# Substitutions in a nanobody against an S4 RNA-binding domain

Our target was the S4 RNA-binding domain of tyrosine--tRNA ligase from Rickettsia conorii.

Target sequence: ISAYELFHEAGLATSKSEARKLIRGNGAKINDRLVEDENMIINTNFLLDKKVIKLSAGKKKHILVRV

Starting nanobody, numbered sequentially rather than by an antibody scheme: QVQLVETGGGLVQPGGSLRLSCTASGFTIDNYDLRWVRQAPGKGLEWLSGIDAYNGRTTYADSVKGRFTISRDNAKNTLYLQMNSLQPDDTAVYFCAAQFVLKLDGTPLRAERDYWGQGTQVTVSS

Computed backbone of the complex, before any changes:
């Protein structure tokens, strides 16, 4: 899954187009690190020690997904 | 903004039927665990039925098995609950809920919080 697809599917952007705009505008983070490439592929290497990934849209919207 | 909206509630006589709809906006329901939950007056939340995001399997609480049917239409981004043979003790506010499931290399990750609708009232009375 690409970053822009993930942000839309998780509900952090209302469309795939809005997800691309969010990322291009430096408003998207994974594990508190900026997403610079909207086409970046998300895989299990993103899992933190407790098998969790944090998604952020702006400063106020965060979603944790966990095993 | 993410939103789930339930419709189709109302007043029905015992033995009657209703079909509830839950339409999502701000996300697509394809990769979500989907469920119906109700709250009768003065009672806690009761899980009724769910669709698993991974395999599409439907499950039901014993209290509604055989009478209620959960389904979805991904093209309309809508979850349904067909309710048959309704009785007075089915009177409740009915909610839909959706939990994001991310599948990574065969490993499902689930969001820690669900999206919830505002609920729709179903009243079964003579």
């Amino acid at each position: 899954i690409s970053a822009y697809e993930l942000f839309h599917e998780a509900g952090l952007a209302t469309s795939k187009s809005e997800a691309r705009k969010l990322i291009r505008g430096n408003g998207a983070k994974i594990n508190d690190r900026l997403v610079e490439d909207e086409n970046m592929i998300i895989n299990t290497n993103f899992l933190l020690d407790k098998k969790v990934i944090k998604l952020s849209a702006g400063k106020k919207k965060h979603i944790l997904v966990r095993v | 903004q993410v939103q789930l909206v339930e419709t189709g509630g109302g007043l029905v006589q015992p033995g009657g039927s209703l079909r509830l709809s839950c339409t999502a906006s701000g996300f697509t329901i394809d990769n979500y665990d989907l469920r119906w939950v109700r709250q009768a007056p003065g009672k806690g939340l009761e899980w009724l039925s769910g669709i698993d995001a991974y395999n599409g399997r439907t499950t039901y609480a014993d209290s509604v098995k055989g009478r209620f049917t959960i389904s979805r239409d991904n093209a309309k981004n809508t979850l349904y609950l067909q309710m048959n043979s309704l009785q007075p003790d089915d009177t409740a506010v009915y909610f839909c809920a959706a939990q994001f499931v991310l599948k990574l290399d065969g490993t499902p990750l689930r969001a820690e919080r669900d999206y919830w609708g505002q609920g729709t009232q179903v009243t079964v009375s003579s």

Nothing here was measured experimentally; all structures and binding effects are computational predictions.

## Round 1: N31H + R110D + Y115M

We began with three hydrogen-bonding binder residues. Asn31 in CDR1 bonded to target Glu9, while in CDR3, Arg110 paired backbones with target Arg66 and Tyr115 bonded to the backbone of target Ala10.

Predicted affinity fell sharply, and the starting design stayed. No reliable binding pose emerged. Methionine lacks tyrosine's hydroxyl, so a lost hydrogen bond may have contributed.

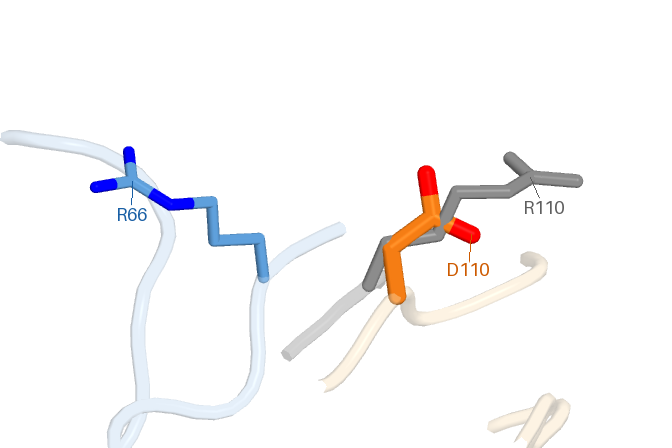
R110D beside target Arg66, with the old side chain gray, the new one orange and the target blue. Dashes in these pictures mark polar contacts in a single prediction; the description keeps to bonds found in a majority of the models.

## Round 2: F100V + L109W

Next came two hydrophobic CDR3 residues. Phe100 lay against target Leu6, Glu9, Ala10 and Val65, and Leu109 nestled among target Leu47, Ile53, Val65, Arg66 and Val67.

This pair was predicted to be strongly deleterious and was dropped. The binder could not be placed with confidence. Valine may have left a cavity, or tryptophan may have crowded a site that fitted leucine.

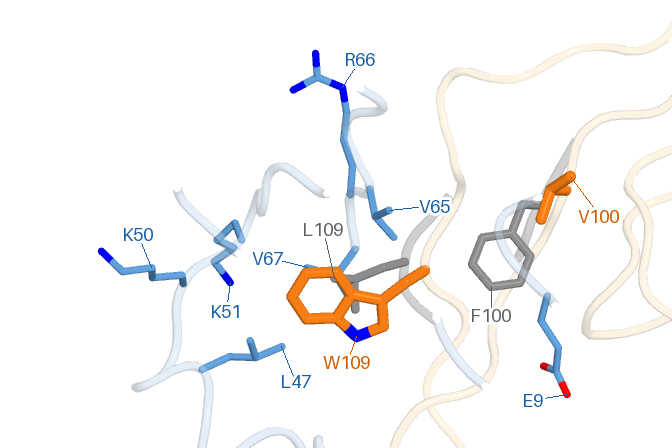
L109W and F100V, with target residues including Glu9, Leu47, Val65 and Arg66.

## Round 3: L104K + L109T + Y115Q

In CDR3, Leu104 rested on target Asn43 and Thr44, Leu109 filled the hydrophobic patch around target Ile53, and Tyr115 bonded to target Ala10.

The variant was predicted to bind far worse, so it was discarded. With no dependable pose, we could only infer that polar replacements gave up useful hydrophobic burial.

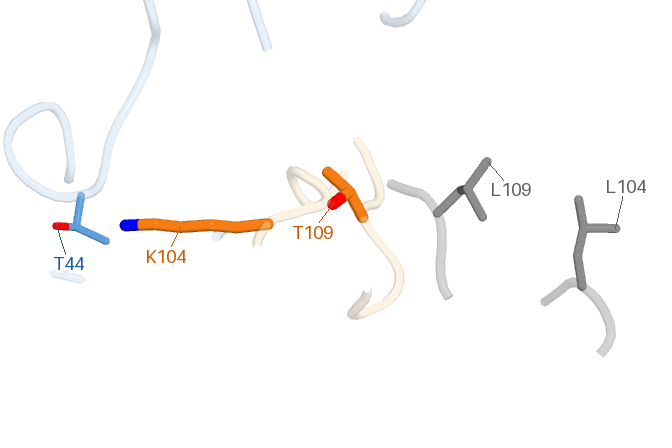
L109T and L104K with target Thr44, the old binder overlaid on the new pose.

## Round 4: F27S + L104H + R110Y

Phe27 in CDR1 grazed target His8, Glu9 and Gly11. Binder Leu104 met target Asn43 and Thr44, and binder Arg110 held the backbone of target Arg66.

A large drop in predicted affinity left the starting design in place. The modelled binder sat differently: its His104 touched target Ile63 and bonded to the Leu64 backbone, its Tyr110 contacted and bonded to target Ile1, and its Ser27 brushed target Thr44. That shift suggested the original fit had been destabilized.

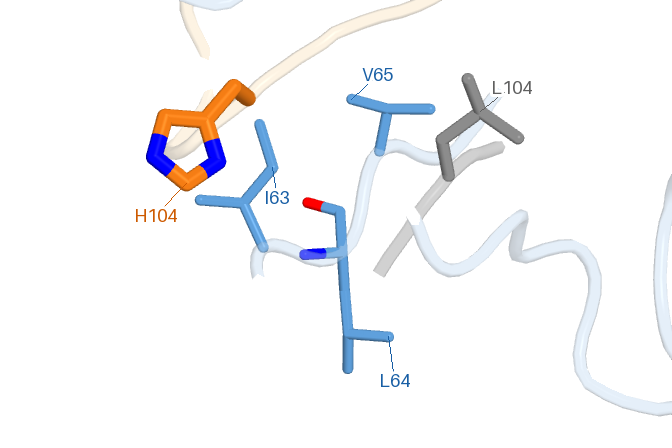
L104H near target Ile63, Leu64 and Val65, the old binder overlaid on the new pose.

## Round 5: N31Q + L104V + E112L

Binder Asn31 bonded to target Glu9, and binder Leu104 touched target Asn43 and Thr44. Glu112 in CDR3 did several jobs: it paired backbones with target Leu64, formed a salt bridge with target Arg66, and lay against both.

Predicted binding was far worse, and the set was rejected. No trustworthy pose appeared. Leucine cannot form a salt bridge, which offered one plausible cause.

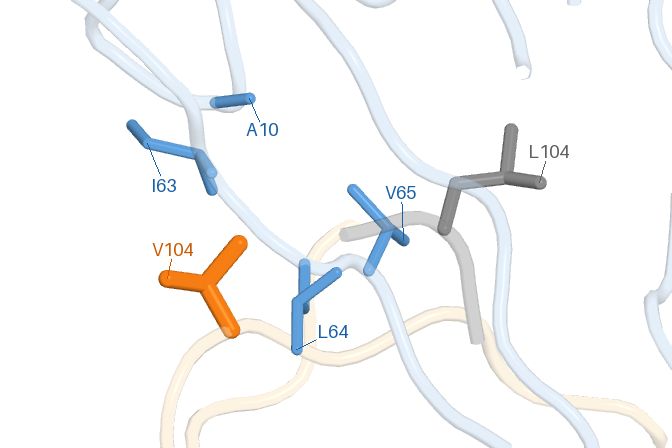
L104V with target Ala10, Ile63, Leu64 and Val65, the old binder superimposed on the new pose.

## Round 6: F100Y + L109D

Here we returned to binder Phe100, against the target helix bearing Leu6 and Ala10, and binder Leu109, among target Leu47, Ile53 and Val65.

Predicted affinity plunged, and neither substitution survived. The pose was uncertain. Burying aspartate's charge among hydrophobic groups is usually costly, and tyrosine's hydroxyl may have added a penalty.

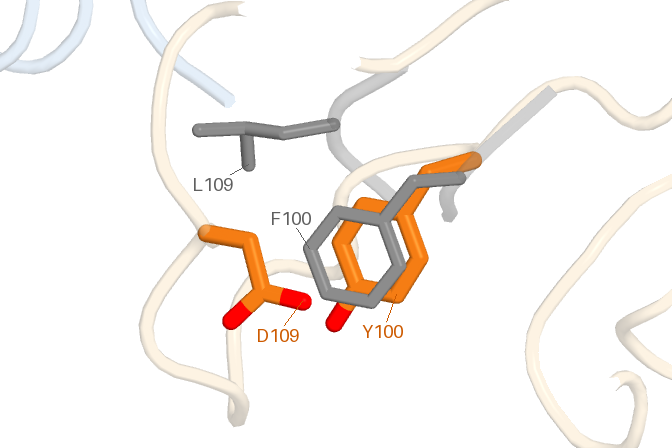
L109D and F100Y, the old binder overlaid on the new pose.

## Round 7: Q99R + K103P + R110Y

In CDR3, Gln99 and Lys103 had no lasting target contact, whereas Arg110 paired with the backbone of target Arg66.

The combination was predicted to be deleterious and was set aside. Binder Tyr110 kept the backbone bond, Arg99 and Pro103 stayed off the target, and binder Asp105 gained a bond to the backbone of target Thr44. These contacts did not explain the loss; perhaps proline strained the loop.

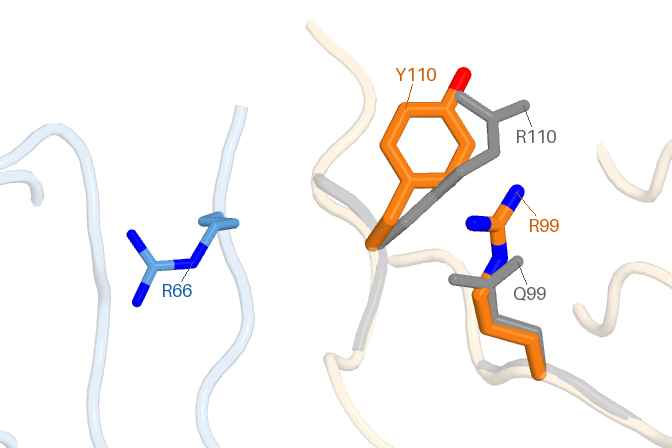
R110Y and Q99R, with target Arg66.

## Round 8: T28P + D105E + R110Y

Thr28 in CDR1 only skimmed target His8. In CDR3, Asp105 leaned on target Thr44, and Arg110 made its backbone bond to target Arg66.

Predicted affinity rose sharply, making this the best design so far. Binder Pro28 now rested against target His8 and Glu9. Binder Glu105 added a hydrogen bond to target Thr44, plausibly through its longer reach, and binder Tyr110 preserved the backbone pairing. Notice that R110Y had also appeared in two losing sets. The new contacts at 28 and 105 were therefore tempting explanations, though no substitution was isolated.

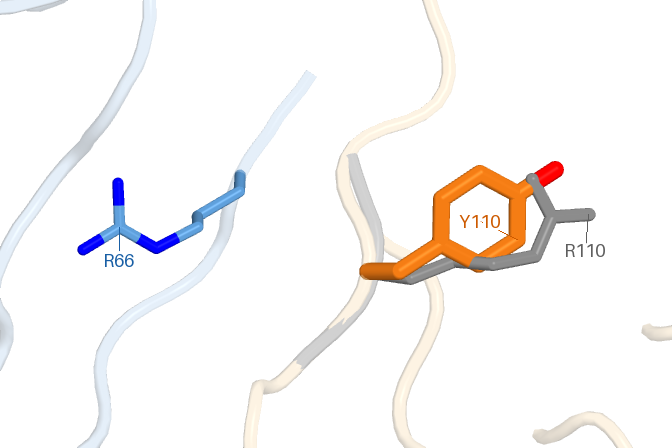
R110Y beside target Arg66.

## Round 9: G26H + F27Q + Y115F

In CDR1, Gly26 and Phe27 lightly touched the target around His8 and Gly11. Binder Tyr115 bonded to the backbone of target Ala10.

This variant was predicted to bind far worse than the round 8 design, which stayed. Binder His26 and Gln27 both bonded to target His8, Gln27 also bonded to target Ala13, and binder Gln1 replaced Val2 against target Gly11. However, binder Phe115 lost its contact and Pro28 lost its packing. Those losses apparently outweighed the new hydrogen bonds.

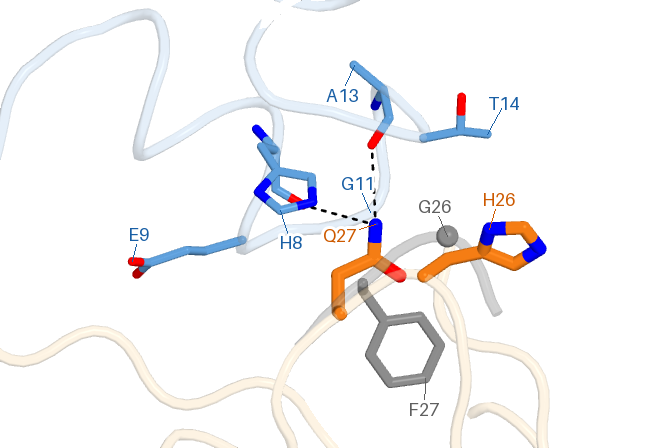
F27Q and G26H, with target His8, Glu9, Gly11, Ala13 and Thr14.

## Round 10: D33N + P108L

Asp33 in CDR1 made no steady contact, and Pro108 in CDR3 just brushed target Arg66 and Val67.

The pair was predicted to be beneficial, and both were carried forward. Neither position gained a contact, although binder Glu105 acquired a bond to the backbone of target Thr44. The benefit may have been indirect: removing proline could have relaxed CDR3, or removing a negative charge could have eased repulsion from target Glu9.

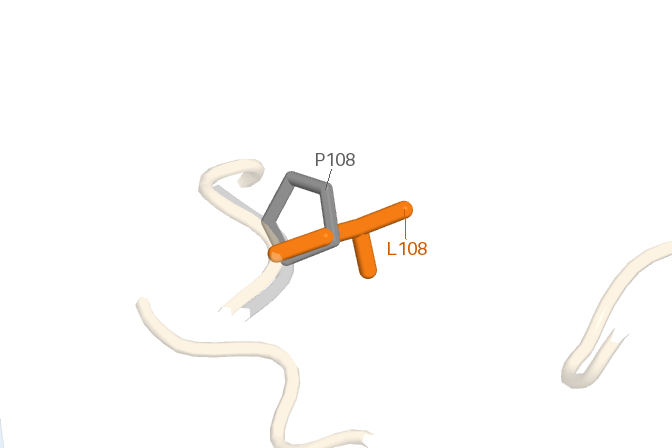
P108L in the binder.

## Round 11: N31H + L104Y

In the best design so far, Asn31 bonded to target Glu9, and binder Leu104 lay across target Ile42, Asn43 and Thr44.

Predicted affinity fell steeply, so round 10's design remained. No convincing pose was found. Tyrosine may have been too bulky, but N31H had also accompanied the loss in round 1, so either could have been responsible.

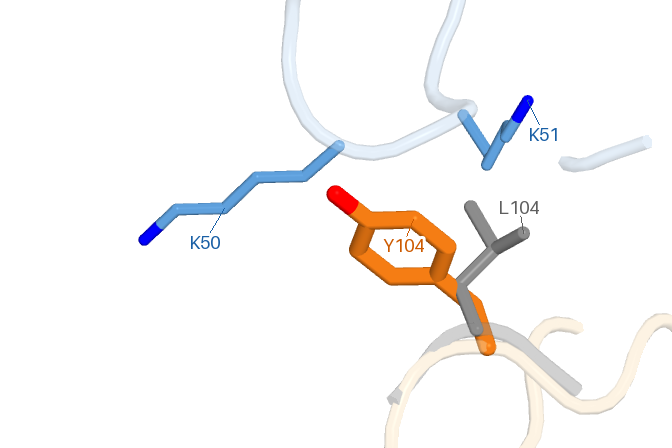
L104Y with target Lys50 and Lys51, the old binder overlaid on the new pose.

## Round 12: D30S + N55S + R113G

Asp30 in CDR1 and Asn55 in CDR2 had no persistent contacts, and Arg113 in CDR3 scarcely reached target His62.

The set was predicted to be about neutral and was not kept. Neither the serines nor Gly113 engaged the target, while binder Gln1 bonded to target Lys61 and binder Thr107 met target Val67. The replaced side chains probably contributed little.

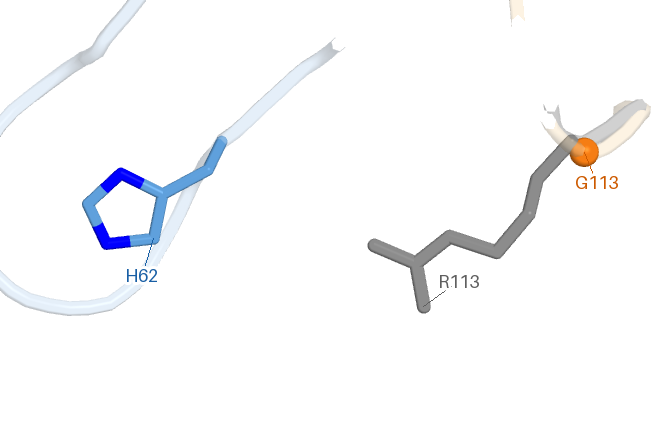
R113G beside target His62.

## Round 13: Y32E + Y110F + R113T

Tyr32 in CDR1 lay against target Glu9 and bonded to the backbones of Glu9 and Ala10. Binder Tyr110 paired with target Arg66, and binder Arg113 grazed target His62.

These substitutions were predicted to be severely deleterious and were dropped. The pose was unresolved. Suspicion fell on Y32E, which removed a well-placed ring and could have put a negative charge beside target Glu9.

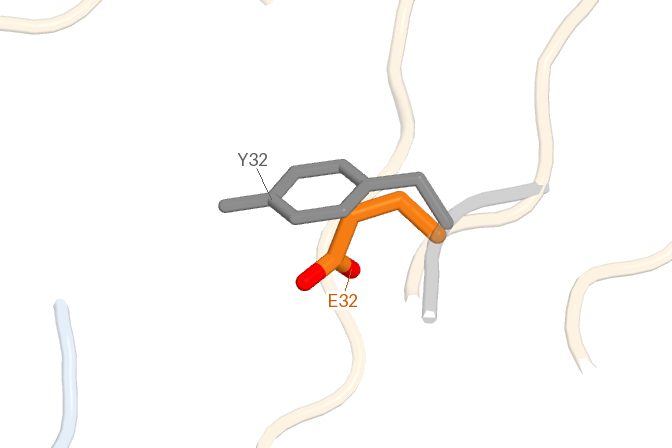
Y32E, the old binder superimposed on the new pose.

## Round 14: P28T + N55S + L108Y

Binder Pro28 rested on target His8 and Glu9, binder Asn55 had no steady partner, and binder Leu108 skimmed target Arg66 and Val67.

The variant was predicted to bind worse and was not adopted. Binder Thr28 lost the packing, while Ser55 and Tyr108 gained nothing. Elsewhere, binder Tyr32 and Glu105 lost their bonds to the backbones of target Ala10 and Thr44, respectively, and binder Leu104 left target Ile42. This supported a role for Pro28, although Tyr108 could have shared the blame.

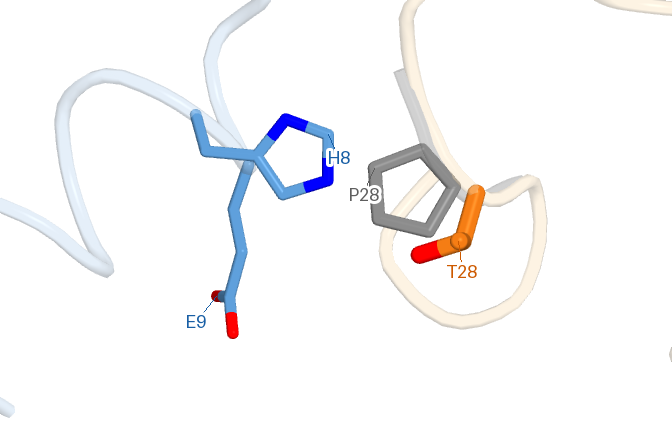
P28T beside target His8 and Glu9.

## Round 15: L109Y + E112F + R113D

In CDR3, Leu109 occupied the patch around target Ile53, Glu112 engaged target Leu64 and Arg66, and Arg113 brushed target His62.

Predicted binding deteriorated greatly, leaving the best design so far unchanged. No pose could be trusted. Crowding at 109 and loss of the salt bridge at 112 were both plausible causes.

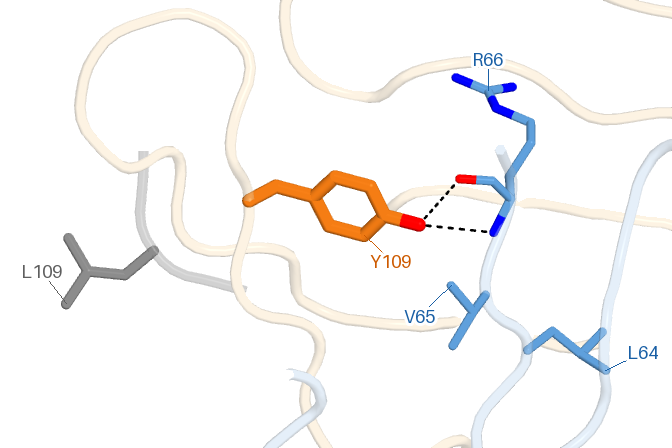
L109Y with target Leu64, Val65 and Arg66, the old binder overlaid on the new pose.

## Round 16: E105S + A111F

Binder Glu105 touched and hydrogen-bonded to target Thr44. Ala111, also in CDR3, lightly met target Ile63, Leu64 and Val65.

Predicted affinity dropped by a wide margin, and the pair was rejected. Binder Phe111 reached target Leu6, Ala10 and Val65, and binder Thr107 and Tyr110 gained packing. But binder Ser105 let go of the target, and Val2 and Pro28 lost their packing. Serine was probably too short, and the new ring may have competed with binder Phe100 for the same surface.

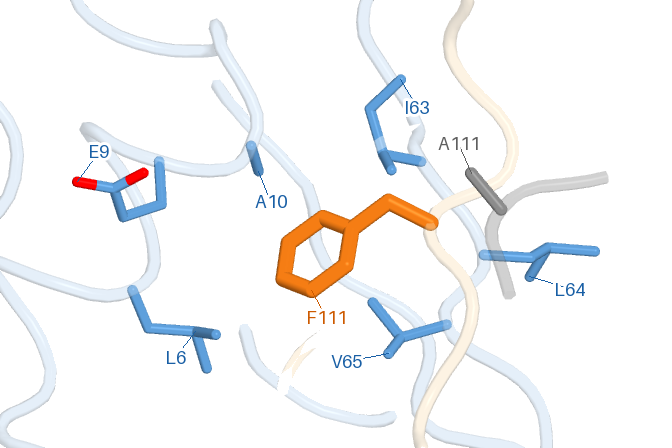
A111F among target residues including Leu6, Ala10 and Val65.

## Round 17: N55S + T107E + D114A

Binder Asn55 and Asp114 lacked stable contacts, while Thr107 in CDR3 grazed target Thr44 and Val67.

Predicted affinity hardly moved, so round 10's design stood. Binder Ser55 and Ala114 stayed unengaged. Binder Glu107 settled against target Val67 and binder Gln1 against target Thr14, but binder Leu104 and Glu105 loosened their hold on target Thr44. Gains and losses may have cancelled.

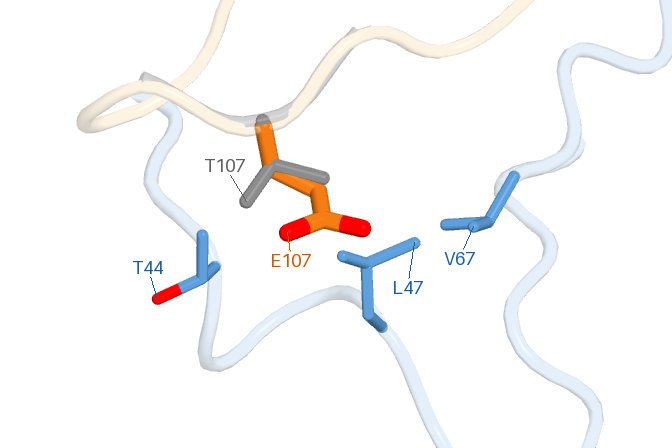
T107E with target Thr44, Leu47 and Val67.

## Round 18: N31V + N55S + T107I

Binder Asn31 hydrogen-bonded to target Glu9, binder Asn55 had no steady contact, and binder Thr107 skimmed target Thr44 and Val67.

This set was predicted to bind slightly better and was kept. Binder Val31 traded the hydrogen bond for packing against target Glu9, while Ser55 and Ile107 left contacts unchanged. Valine may have suited the nonpolar stem of the glutamate, but this small gain could not be assigned to one substitution.

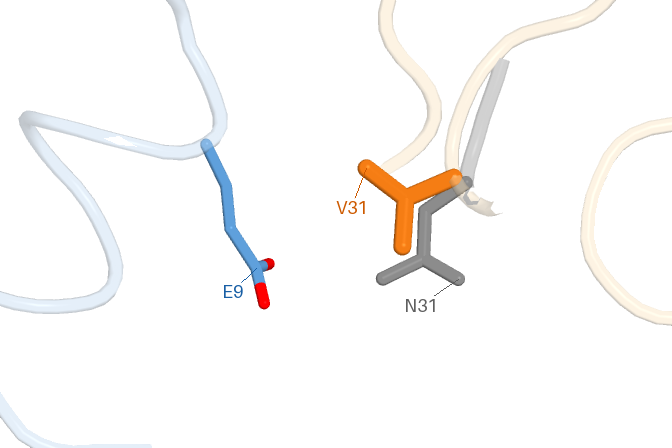
N31V beside target Glu9.

## What this target wants from a binder

The overall best design came from round 18 and carried T28P + N31V + D33N + N55S + D105E + T107I + P108L + R110Y. It was predicted to bind far better than the start, with a confidently modelled interface.

Final sequence: QVQLVETGGGLVQPGGSLRLSCTASGFPIDVYNLRWVRQAPGKGLEWLSGIDAYSGRTTYADSVKGRFTISRDNAKNTLYLQMNSLQPDDTAVYFCAAQFVLKLEGILLYAERDYWGQGTQVTVSS

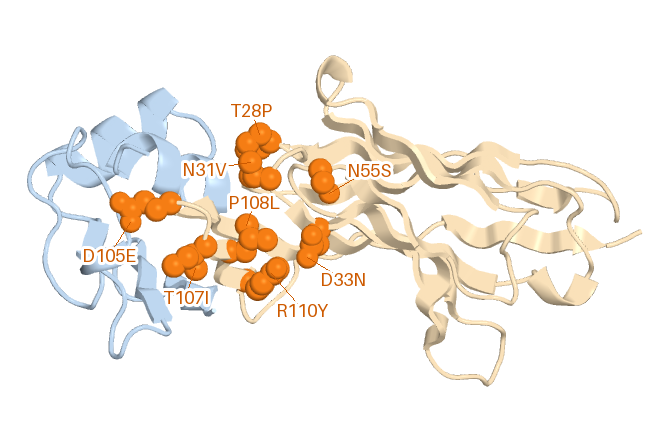
The whole final complex, with the target pale blue, the binder pale orange and side chains that differ from the start as orange spheres.

So what should we take away? The predictions favored hydrophobic CDR3 anchors: Phe100 and Leu102 around target Leu6, Leu104 on target Ile42 and Asn43, and Leu109 among target Leu47, Ile53 and Val65. Alongside these, they favored glutamate at binder position 105 to reach target Thr44, and at 112 to pair with target Arg66. Binder position 110 bonded through its backbone, with either arginine or tyrosine.

Around target His8, Glu9 and Ala10, the predictions favored binder proline at 28, hydrogen-bonding tyrosines at 32 and 115 and, tentatively, valine at 31.

Because substitutions came in groups, these preferences remained inferences. Still, the predictions argued against resizing or adding polarity to binder positions 100, 104 and 109, removing the charge at 112, replacing Tyr32 or Tyr115, or combining a short side chain at 105 with a bulky one at 111.